A nanobody against a Flavobacteriaceae tRNA pseudouridine synthase

The target is a tRNA pseudouridine synthase from Flavobacteriaceae, an enzyme that converts uridine in tRNA to pseudouridine. The chain used here may be just one domain, and the site lies across two helices and their neighboring loops.

Target sequence: MACPEEVDLNHRLKTNKLRYFIELSYNGKNYHGWQIQPNAISIQEVLEQVLTTLLRTRIGVVGAGRTDAGVHATQIFAHFDSENSLDEKEFVYKLNSILPKTIVVANVSSV

Starting nanobody: QVQLQESGGGLVQAGGSLRLSCAASGNTSRIYVMGWYRQAPGKEREFVAAINIEGNTAYADSVKGRFTISRDNAKNTVYLQMNSLKPEDTAVYYCASRAADYWGQGTQVTVSS

Here is the predicted structure of the unmutated complex.
């Protein structure tokens, strides 16, 4: 099956953007999984709204990997593209300031 | 569809205060964060403040300590209390929601010296 990296490369060649990985954990008790779904709250939907708010333009997020950290906690890796470089530690702080308490970003790093 | 209506802008002397309101109507069930932005003539729109449905807030450094964002969940309304206003705060202030898909028409704030 096709690698996520191959799809990501083609997207980056079509845009003038910088790729960032984001590492987060969330409590699955309040969410209906990662992906956006009709009539259900998802982590992707929440994260995209927060990113779009802080970066002032529509940001799509693509999941890149997931691990279970326990019965009620999930760790996930995702990526997004930004038109501008980010101060990664400051951006983590701002993300965690506005994300719901049930979602915690551990790291944002350039690719 | 979501409609956003700002109010409360105006002319104020430096050091004064204004309170902006942004009322959201329509299908608001998937709005998880709302924000205020501002744009001065010839400049790019900049982030001012945001609040999520739980009341968590974030601010631009230039306004922290002077501006306070709040919300009334029952009314789907977000407020921006602006204190200690400076001429540099002069701009059109916009409310936005749901990944910047919905924007108000803006309200002018002019701070005179």
């Amino acid at each position: 099956m096709a690698c996520p990296e191959e799809v990501d490369l083609n997207h980056r060649l079509k845009t003038n953007k910088l790729r960032y990985f984001i590492e987060l954990s969330y409590n699955g008790k309040n969410y209906h999984g990662w992906q956006i779904q009709p009539n259900a709250i998802s982590i992707q939907e929440v994260l995209e709204q927060v990113l779009t708010t802080l970066l002032r333009t529509r940001i799509g997020v693509v999941g890149a990997g997931r691990t279970d950290a326990g019965v009620h906690a999930t760790q996930i890796f995702a990526h997004f593209d930004s038109e501008n470089s980010l101060d990664e530690k400051e951006f983590v702080y701002k993300l965690n300031s506005i994300l719901p308490k049930t979602i915690v970003v551990a790291n944002v790093s350039s690719v | 569809q979501v409609q956003l209506q700002e109010s409360g802008g105006g002319l104020v002397q430096a050091g004064g205060s204004l309170r902006l309101s942004c009322a959201a109507s329509g299908n608001t069930s998937r709005i998880y964060v709302m924000g205020w932005y501002r744009q001065a003539p010839g400049k790019e729109r900049e982030f001012v403040a945001a609040i999520n449905i739980e009341g968590n807030t974030a601010y631009a450094d230039s306004v922290k300590g002077r501006f306070t964002i709040s919300r009334d969940n029952a009314k789907n309304t977000v407020y921006l209390q602006m204190n200690s206003l400076k001429p540099e705060d002069t701009a059109v202030y916009y409310c936005a929601s749901r990944a910047a898909d919905y924007w108000g028409q803006g309200t002018q704030v002019t701070v005179s010296s």

Numbering runs sequentially along each chain, without an antibody scheme. Every structure and outcome here comes from computational prediction, and none from an experiment.

One target helix presents Glu45, Gln49, Thr53 and Leu54, and the other Lys94, Ser97 and Ile98. The nanobody's CDR1 and CDR3 loops meet the first helix, with its framework at that helix's end, while CDR2 lies by the second. Each variant is made from the best design so far, the incumbent, and compared with it.

The first replacement is Ala99→Phe in CDR3, where the alanine rests against target Thr52. Think of it as neutral for predicted binding. The ring reaches target Glu45, Glu48, Gln49 and Arg58, but binder Asp101 loses its salt bridge to that arginine. Gain and loss may cancel, and the starting design remains the incumbent.

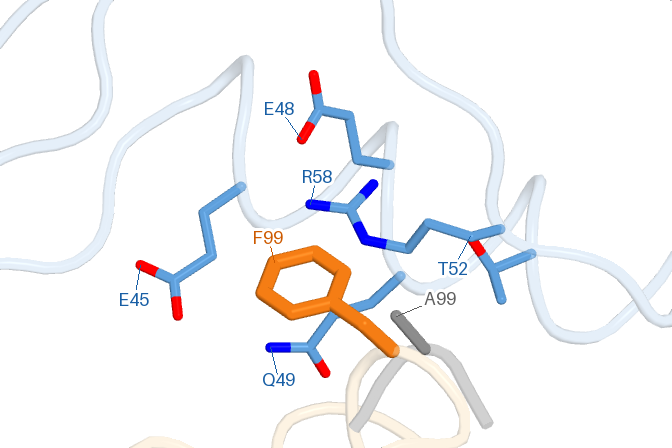
Ala99→Phe, with the old side chain gray, the new one orange, and target Glu45, Glu48, Gln49, Thr52 and Arg58 blue. Dashes in these pictures mark polar contacts in a single prediction; only those that persist from model to model count as bonds in the text.

Ile31→Val shortens a CDR1 residue that only grazes target Gln49. In silico, this should not alter affinity, and it is not kept. Valine makes the same glancing contact, so the missing carbon probably contributed little.

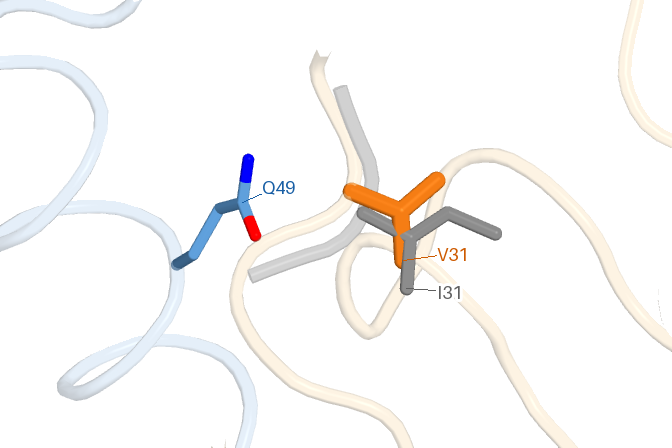
Ile31→Val beside target Gln49.

Arg30→Ile replaces a CDR1 arginine that forms a salt bridge with target Glu45 and hydrogen-bonds to the backbone of target Gln37, while its own backbone bonds to target Gln49. In this variant, predicted recognition of the target is poorer, so arginine stays. Isoleucine retains only the bond to Gln49. Binder Arg98 takes up a salt bridge with Glu45, but apparently cannot make up for a long, charged donor at position 30.

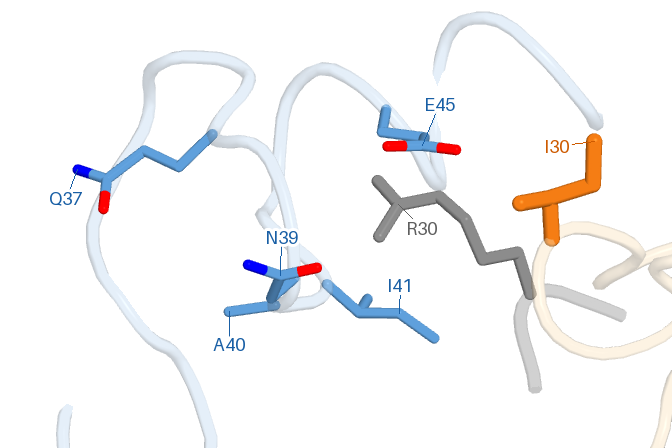
Arg30→Ile with target Gln37, Ala40, Ile41 and Glu45.

Thr57→Ser alters a CDR2 residue on the fringe of target Ser97 and Ile98. Consider it neutral for modelled binding, leaving the incumbent in place. Serine still brushes Ser97. Binder Phe47 gains contact with target Thr53 and binder Asn56 loses its bond to the backbone of target Leu99, shifts that seem to matter little together.

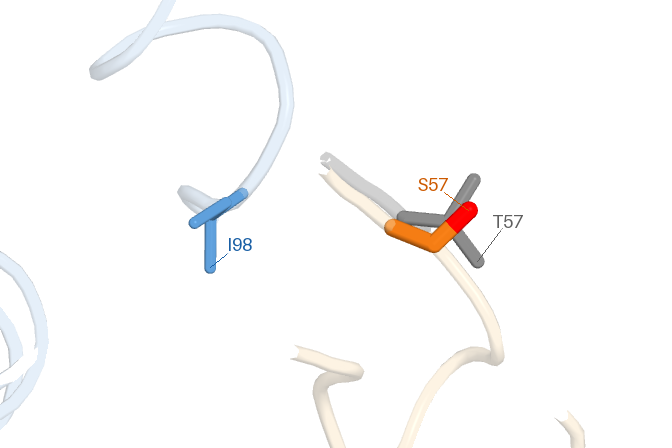
Thr57→Ser beside target Ile98.

Next door, Ala58→Val enlarges a side chain that scarcely reaches target Ser97 and Ile98. In silico, this should raise affinity, and the variant becomes the incumbent. Valine sits against both residues and target Lys94, although binder Val33 loses its packing against target Gln49. The branched, nonpolar side chain probably fills space along the helix that alanine left open.

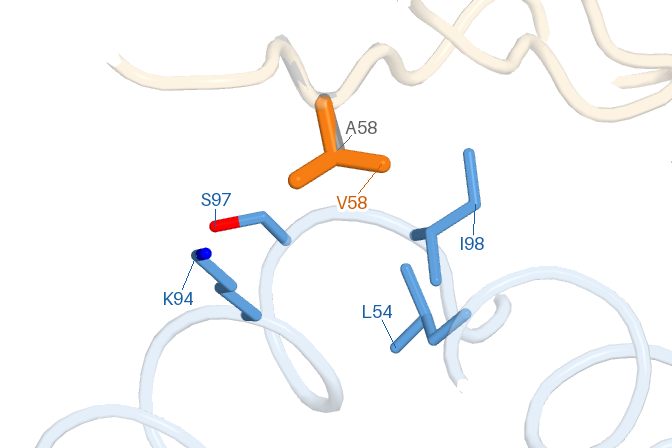
Ala58→Val among target Leu54, Lys94, Ser97 and Ile98.

Val58→Asp puts a carboxylate where that valine meets target Lys94, Ser97 and Ile98. Predicted recognition is poorer in this variant, and valine stays. Aspartate forms a salt bridge with Lys94 but gives up Ser97 and Ile98. The ion pair likely fails to repay the lost packing and the cost of drawing a charge out of water.

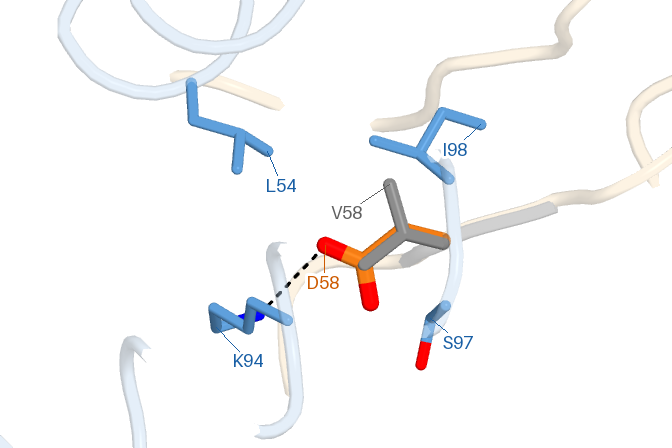
Val58→Asp among target Leu54, Lys94, Ser97 and Ile98.

Ile51→Phe changes a CDR2 residue in marginal contact with target Ile98. Think of it as a downgrade to predicted binding, and it is dropped. Phenylalanine touches Ile98 just as lightly, so the contacts do not explain the result. The ring may disturb the nanobody's own packing.

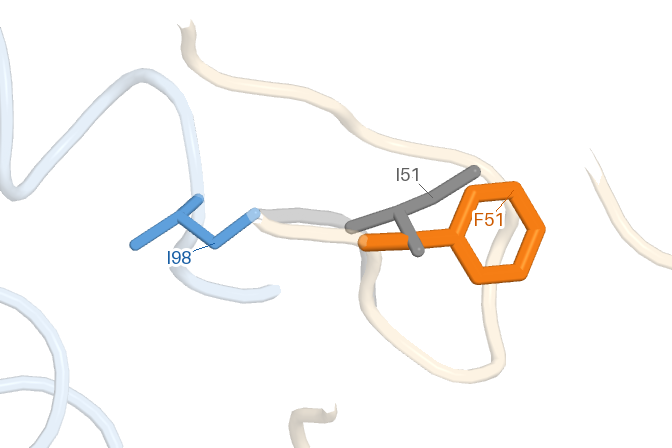
Ile51→Phe beside target Ile98.

The next variant combines Arg30→Lys, Val33→Leu and Asn56→Tyr. In the incumbent, Arg30 pairs with target Glu45 and bonds to the target backbone at Gln37 and Ala40. Binder Val33 lies against target Thr53, and binder Asn56 bonds to the backbone of target Leu99. In silico, the combination should lower affinity sharply, and it is discarded.

Lysine keeps Glu45 and Ala40 but loses Gln37. Leucine extends to target Val50 and Ile98, and tyrosine trades the Leu99 bond for contact with target Lys101. The backbones at binder positions 30 and 33 still bond to target Gln49. Lost hydrogen bonds or crowding at position 33 could be responsible, but no single replacement can be blamed.

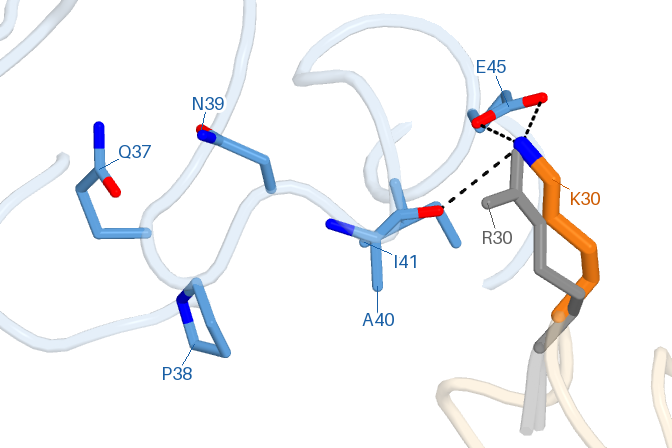
Arg30→Lys with target Gln37, Pro38, Ala40 and Glu45.

Val33→His, Thr57→Leu and Arg98→Leu also come together. Val33 contacts target Thr53 and bonds through its backbone to target Gln49, Thr57 skims target Ser97 and Ile98, and Arg98 in CDR3 leans on Gln49. In this variant, predicted recognition is far poorer, and the incumbent stands. The nanobody cannot be placed reliably on the target, leaving no new contacts to interpret.

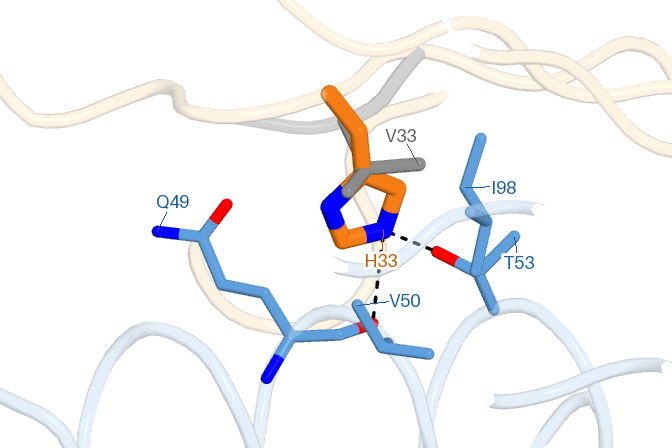
Val33→His with target Gln49, Val50, Thr53 and Ile98.

Val33→His is then made alone, replacing the valine beside target Gln49 and Thr53. Regard it as a large downgrade to predicted binding. Again no dependable arrangement emerges, so histidine by itself is enough to cause a loss of this kind, and valine stays. The space between the helices probably has little room for a larger, polar ring. That would fit crowding in the leucine variant, without proving it.

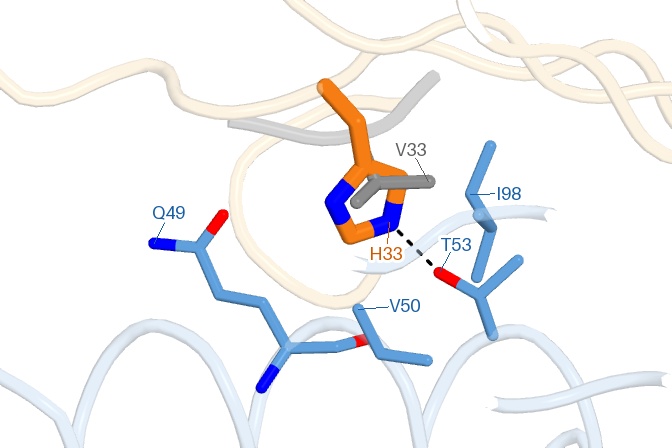
Val33→His as a single replacement, with target Gln49, Val50, Thr53 and Ile98.

Asn52→Ser shortens a CDR2 residue that touches target Ile98 and hydrogen-bonds to its backbone. In silico, this should raise affinity, and serine joins Val58 in the incumbent. It keeps the contact but loses the bond. Binder Tyr32 now bonds to that backbone and meets target Val50, while binder Val33 regains its packing against target Gln49. The smaller residue may let CDR1 settle more closely.

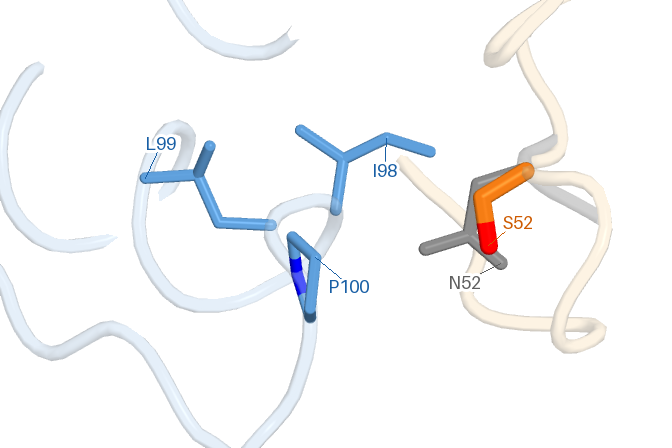
Asn52→Ser beside target Ile98, Leu99 and Pro100.

Ala99→His returns to the CDR3 alanine resting on target Thr52. In this variant, predicted recognition is intact but no better, so alanine stays. Histidine lies against target Gln49, binder Arg98 moves from there to target Thr52 and Thr53, and binder Ala100 leaves target Arg58. The loop seems to exchange one comparable arrangement for another.

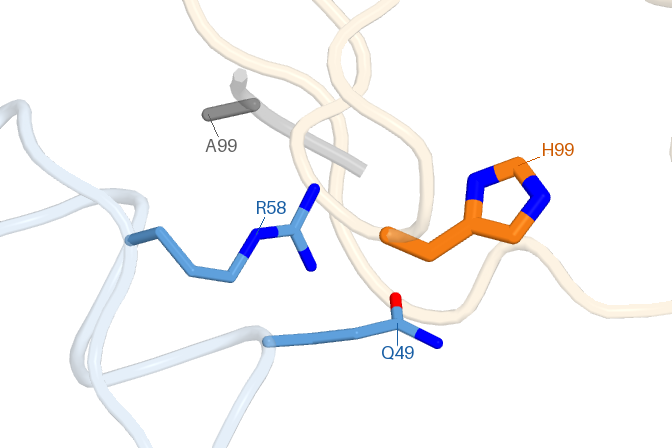
Ala99→His with target Gln49 and Arg58, the old binder superimposed on the new pose.

Val58→Arg brings a positive charge to a position now nestled against target Leu54, Lys94 and Ile98. Think of it as a downgrade to computed binding, and valine is retained. Arginine still touches Lys94 and Ile98, but its charge sits near the lysine's. Binder Phe47 also loses target Leu54, and binder Ser52 loses Ile98. Repulsion and bulk probably both contribute.

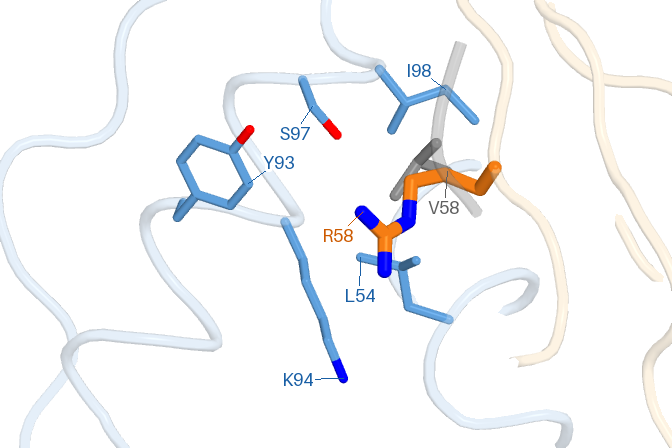
Val58→Arg among target Leu54, Tyr93, Lys94, Ser97 and Ile98.

Tyr32→Arg replaces a CDR1 residue that contacts target Val46, Val50 and Pro100 and bonds to the backbone of target Ile98. In silico, affinity should be about the same, and the incumbent holds. Arginine lies along target Ile41 and Gln49 instead, and binder Val33 loses some packing. The backbone bond from position 32 to Gln49 survives, which may explain why such different side chains are tolerated.

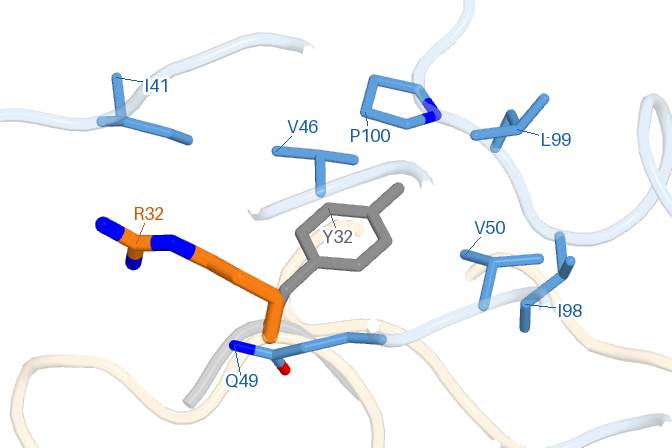
Tyr32→Arg with target Ile41, Val46, Gln49, Val50, Ile98 and Pro100.

Arg98→Gly removes the CDR3 side chain leaning on target Gln49. Modelled recognition is intact in this variant, which does not displace the incumbent. Glycine only skims target Gln49, Thr52 and Thr53. Binder Ala99 shifts from Thr52 onto Gln49, perhaps covering for the arginine.

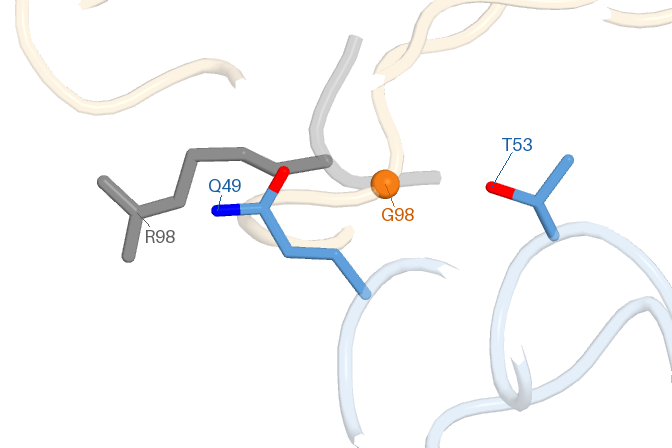
Arg98→Gly beside target Gln49 and Thr53.

Val58→Ser puts a small polar residue where valine meets target Leu54, Lys94 and Ile98. Count it as a downgrade to predicted binding, so valine stays. Serine makes only faint contact with these residues and target Ser97. Taken with alanine, aspartate and arginine, it suggests that this patch needs moderate, nonpolar bulk.

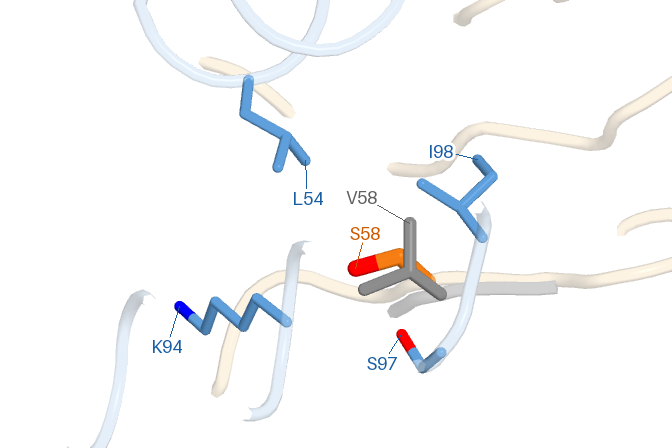
Val58→Ser among target Leu54, Lys94, Ser97 and Ile98.

Ala100→Asn changes the CDR3 residue lying against target Arg58. In silico, this should leave affinity unchanged, and it is not carried forward. Asparagine finds no lasting partner on the target, and binder Ala99 takes over from binder Arg98 against target Gln49. The contact at position 100 appears dispensable.

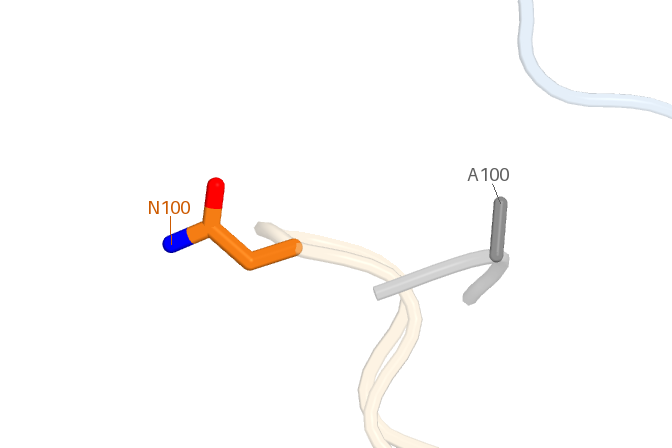
Ala100→Asn, the old binder superimposed on the new pose, with no target residue near enough to draw.

Tyr32→Arg, Arg98→Gly and Ala99→Phe are now combined. Beforehand, the tyrosine engages target Val46, Val50, Ile98 and Pro100, the arginine rests on target Gln49, and the alanine on target Thr52. In this variant, predicted recognition is better, and all three replacements enter the incumbent.

Binder Arg32 lies along target Ile41 and Gln49 and keeps its backbone bond, binder Phe99 also presses on Gln49, and Gly98 merely brushes the helix. Each replacement was neutral alone, though Ala99→Phe was tried on the starting design. Glycine may make room for the ring while Arg32 covers Gln49 from CDR1, but the gain can be credited only to the combination.

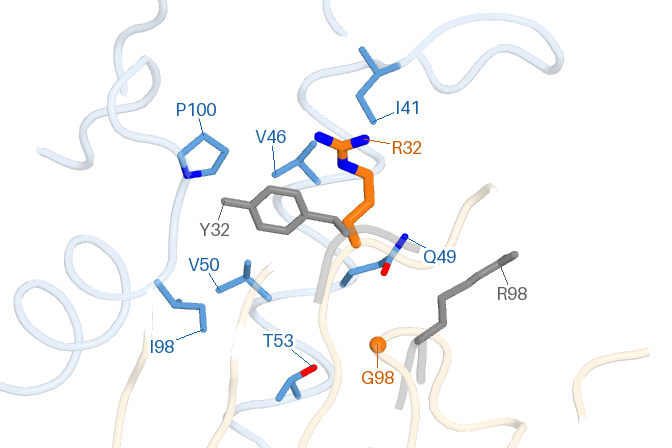
Tyr32→Arg and Arg98→Gly with target Ile41, Val46, Gln49, Val50, Thr53, Ile98 and Pro100.

This incumbent is the best design overall, carrying Tyr32→Arg, Asn52→Ser, Ala58→Val, Arg98→Gly and Ala99→Phe. Its predicted binding is far better than the starting design's, and its interface is modelled with confidence.

Final nanobody: QVQLQESGGGLVQAGGSLRLSCAASGNTSRIRVMGWYRQAPGKEREFVAAISIEGNTVYADSVKGRFTISRDNAKNTVYLQMNSLKPEDTAVYYCASGFADYWGQGTQVTVSS

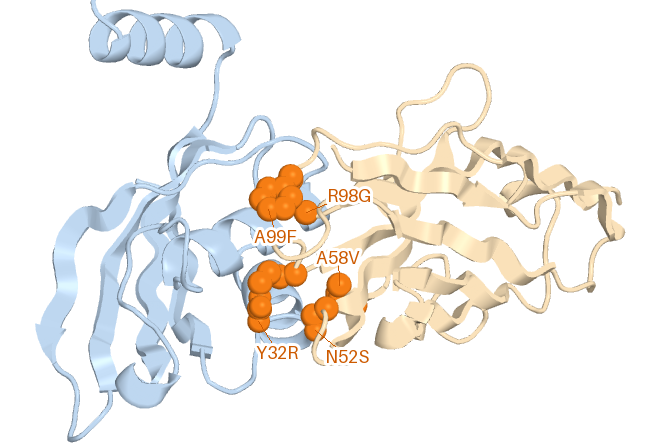
The final complex, with the target pale blue, the binder pale orange, and side chains that differ from the start as orange spheres.

The predictions favor a binder that holds target Gln49 through the CDR1 backbone at positions 30, 32 and 33. They favor arginine at 30, reaching target Glu45 and the nearby loop backbone, and a compact valine at 33 against target Val50 and Thr53. In CDR2 they prefer a small serine at 52 and a nonpolar valine at 58, both against target Ile98. Binder Tyr37, Arg45 and Phe47 supply framework contacts around target Thr53, Leu54 and Arg56, though none was varied.

Binder positions 31, 57 and 100 tolerate the single replacements tried. Positions 32, 98 and 99 accept quite different side chains and do best with arginine, glycine and phenylalanine together. The predictions argue against isoleucine at 30, phenylalanine at 51, a charged or undersized residue at 58 and, most strongly among single replacements, histidine at 33.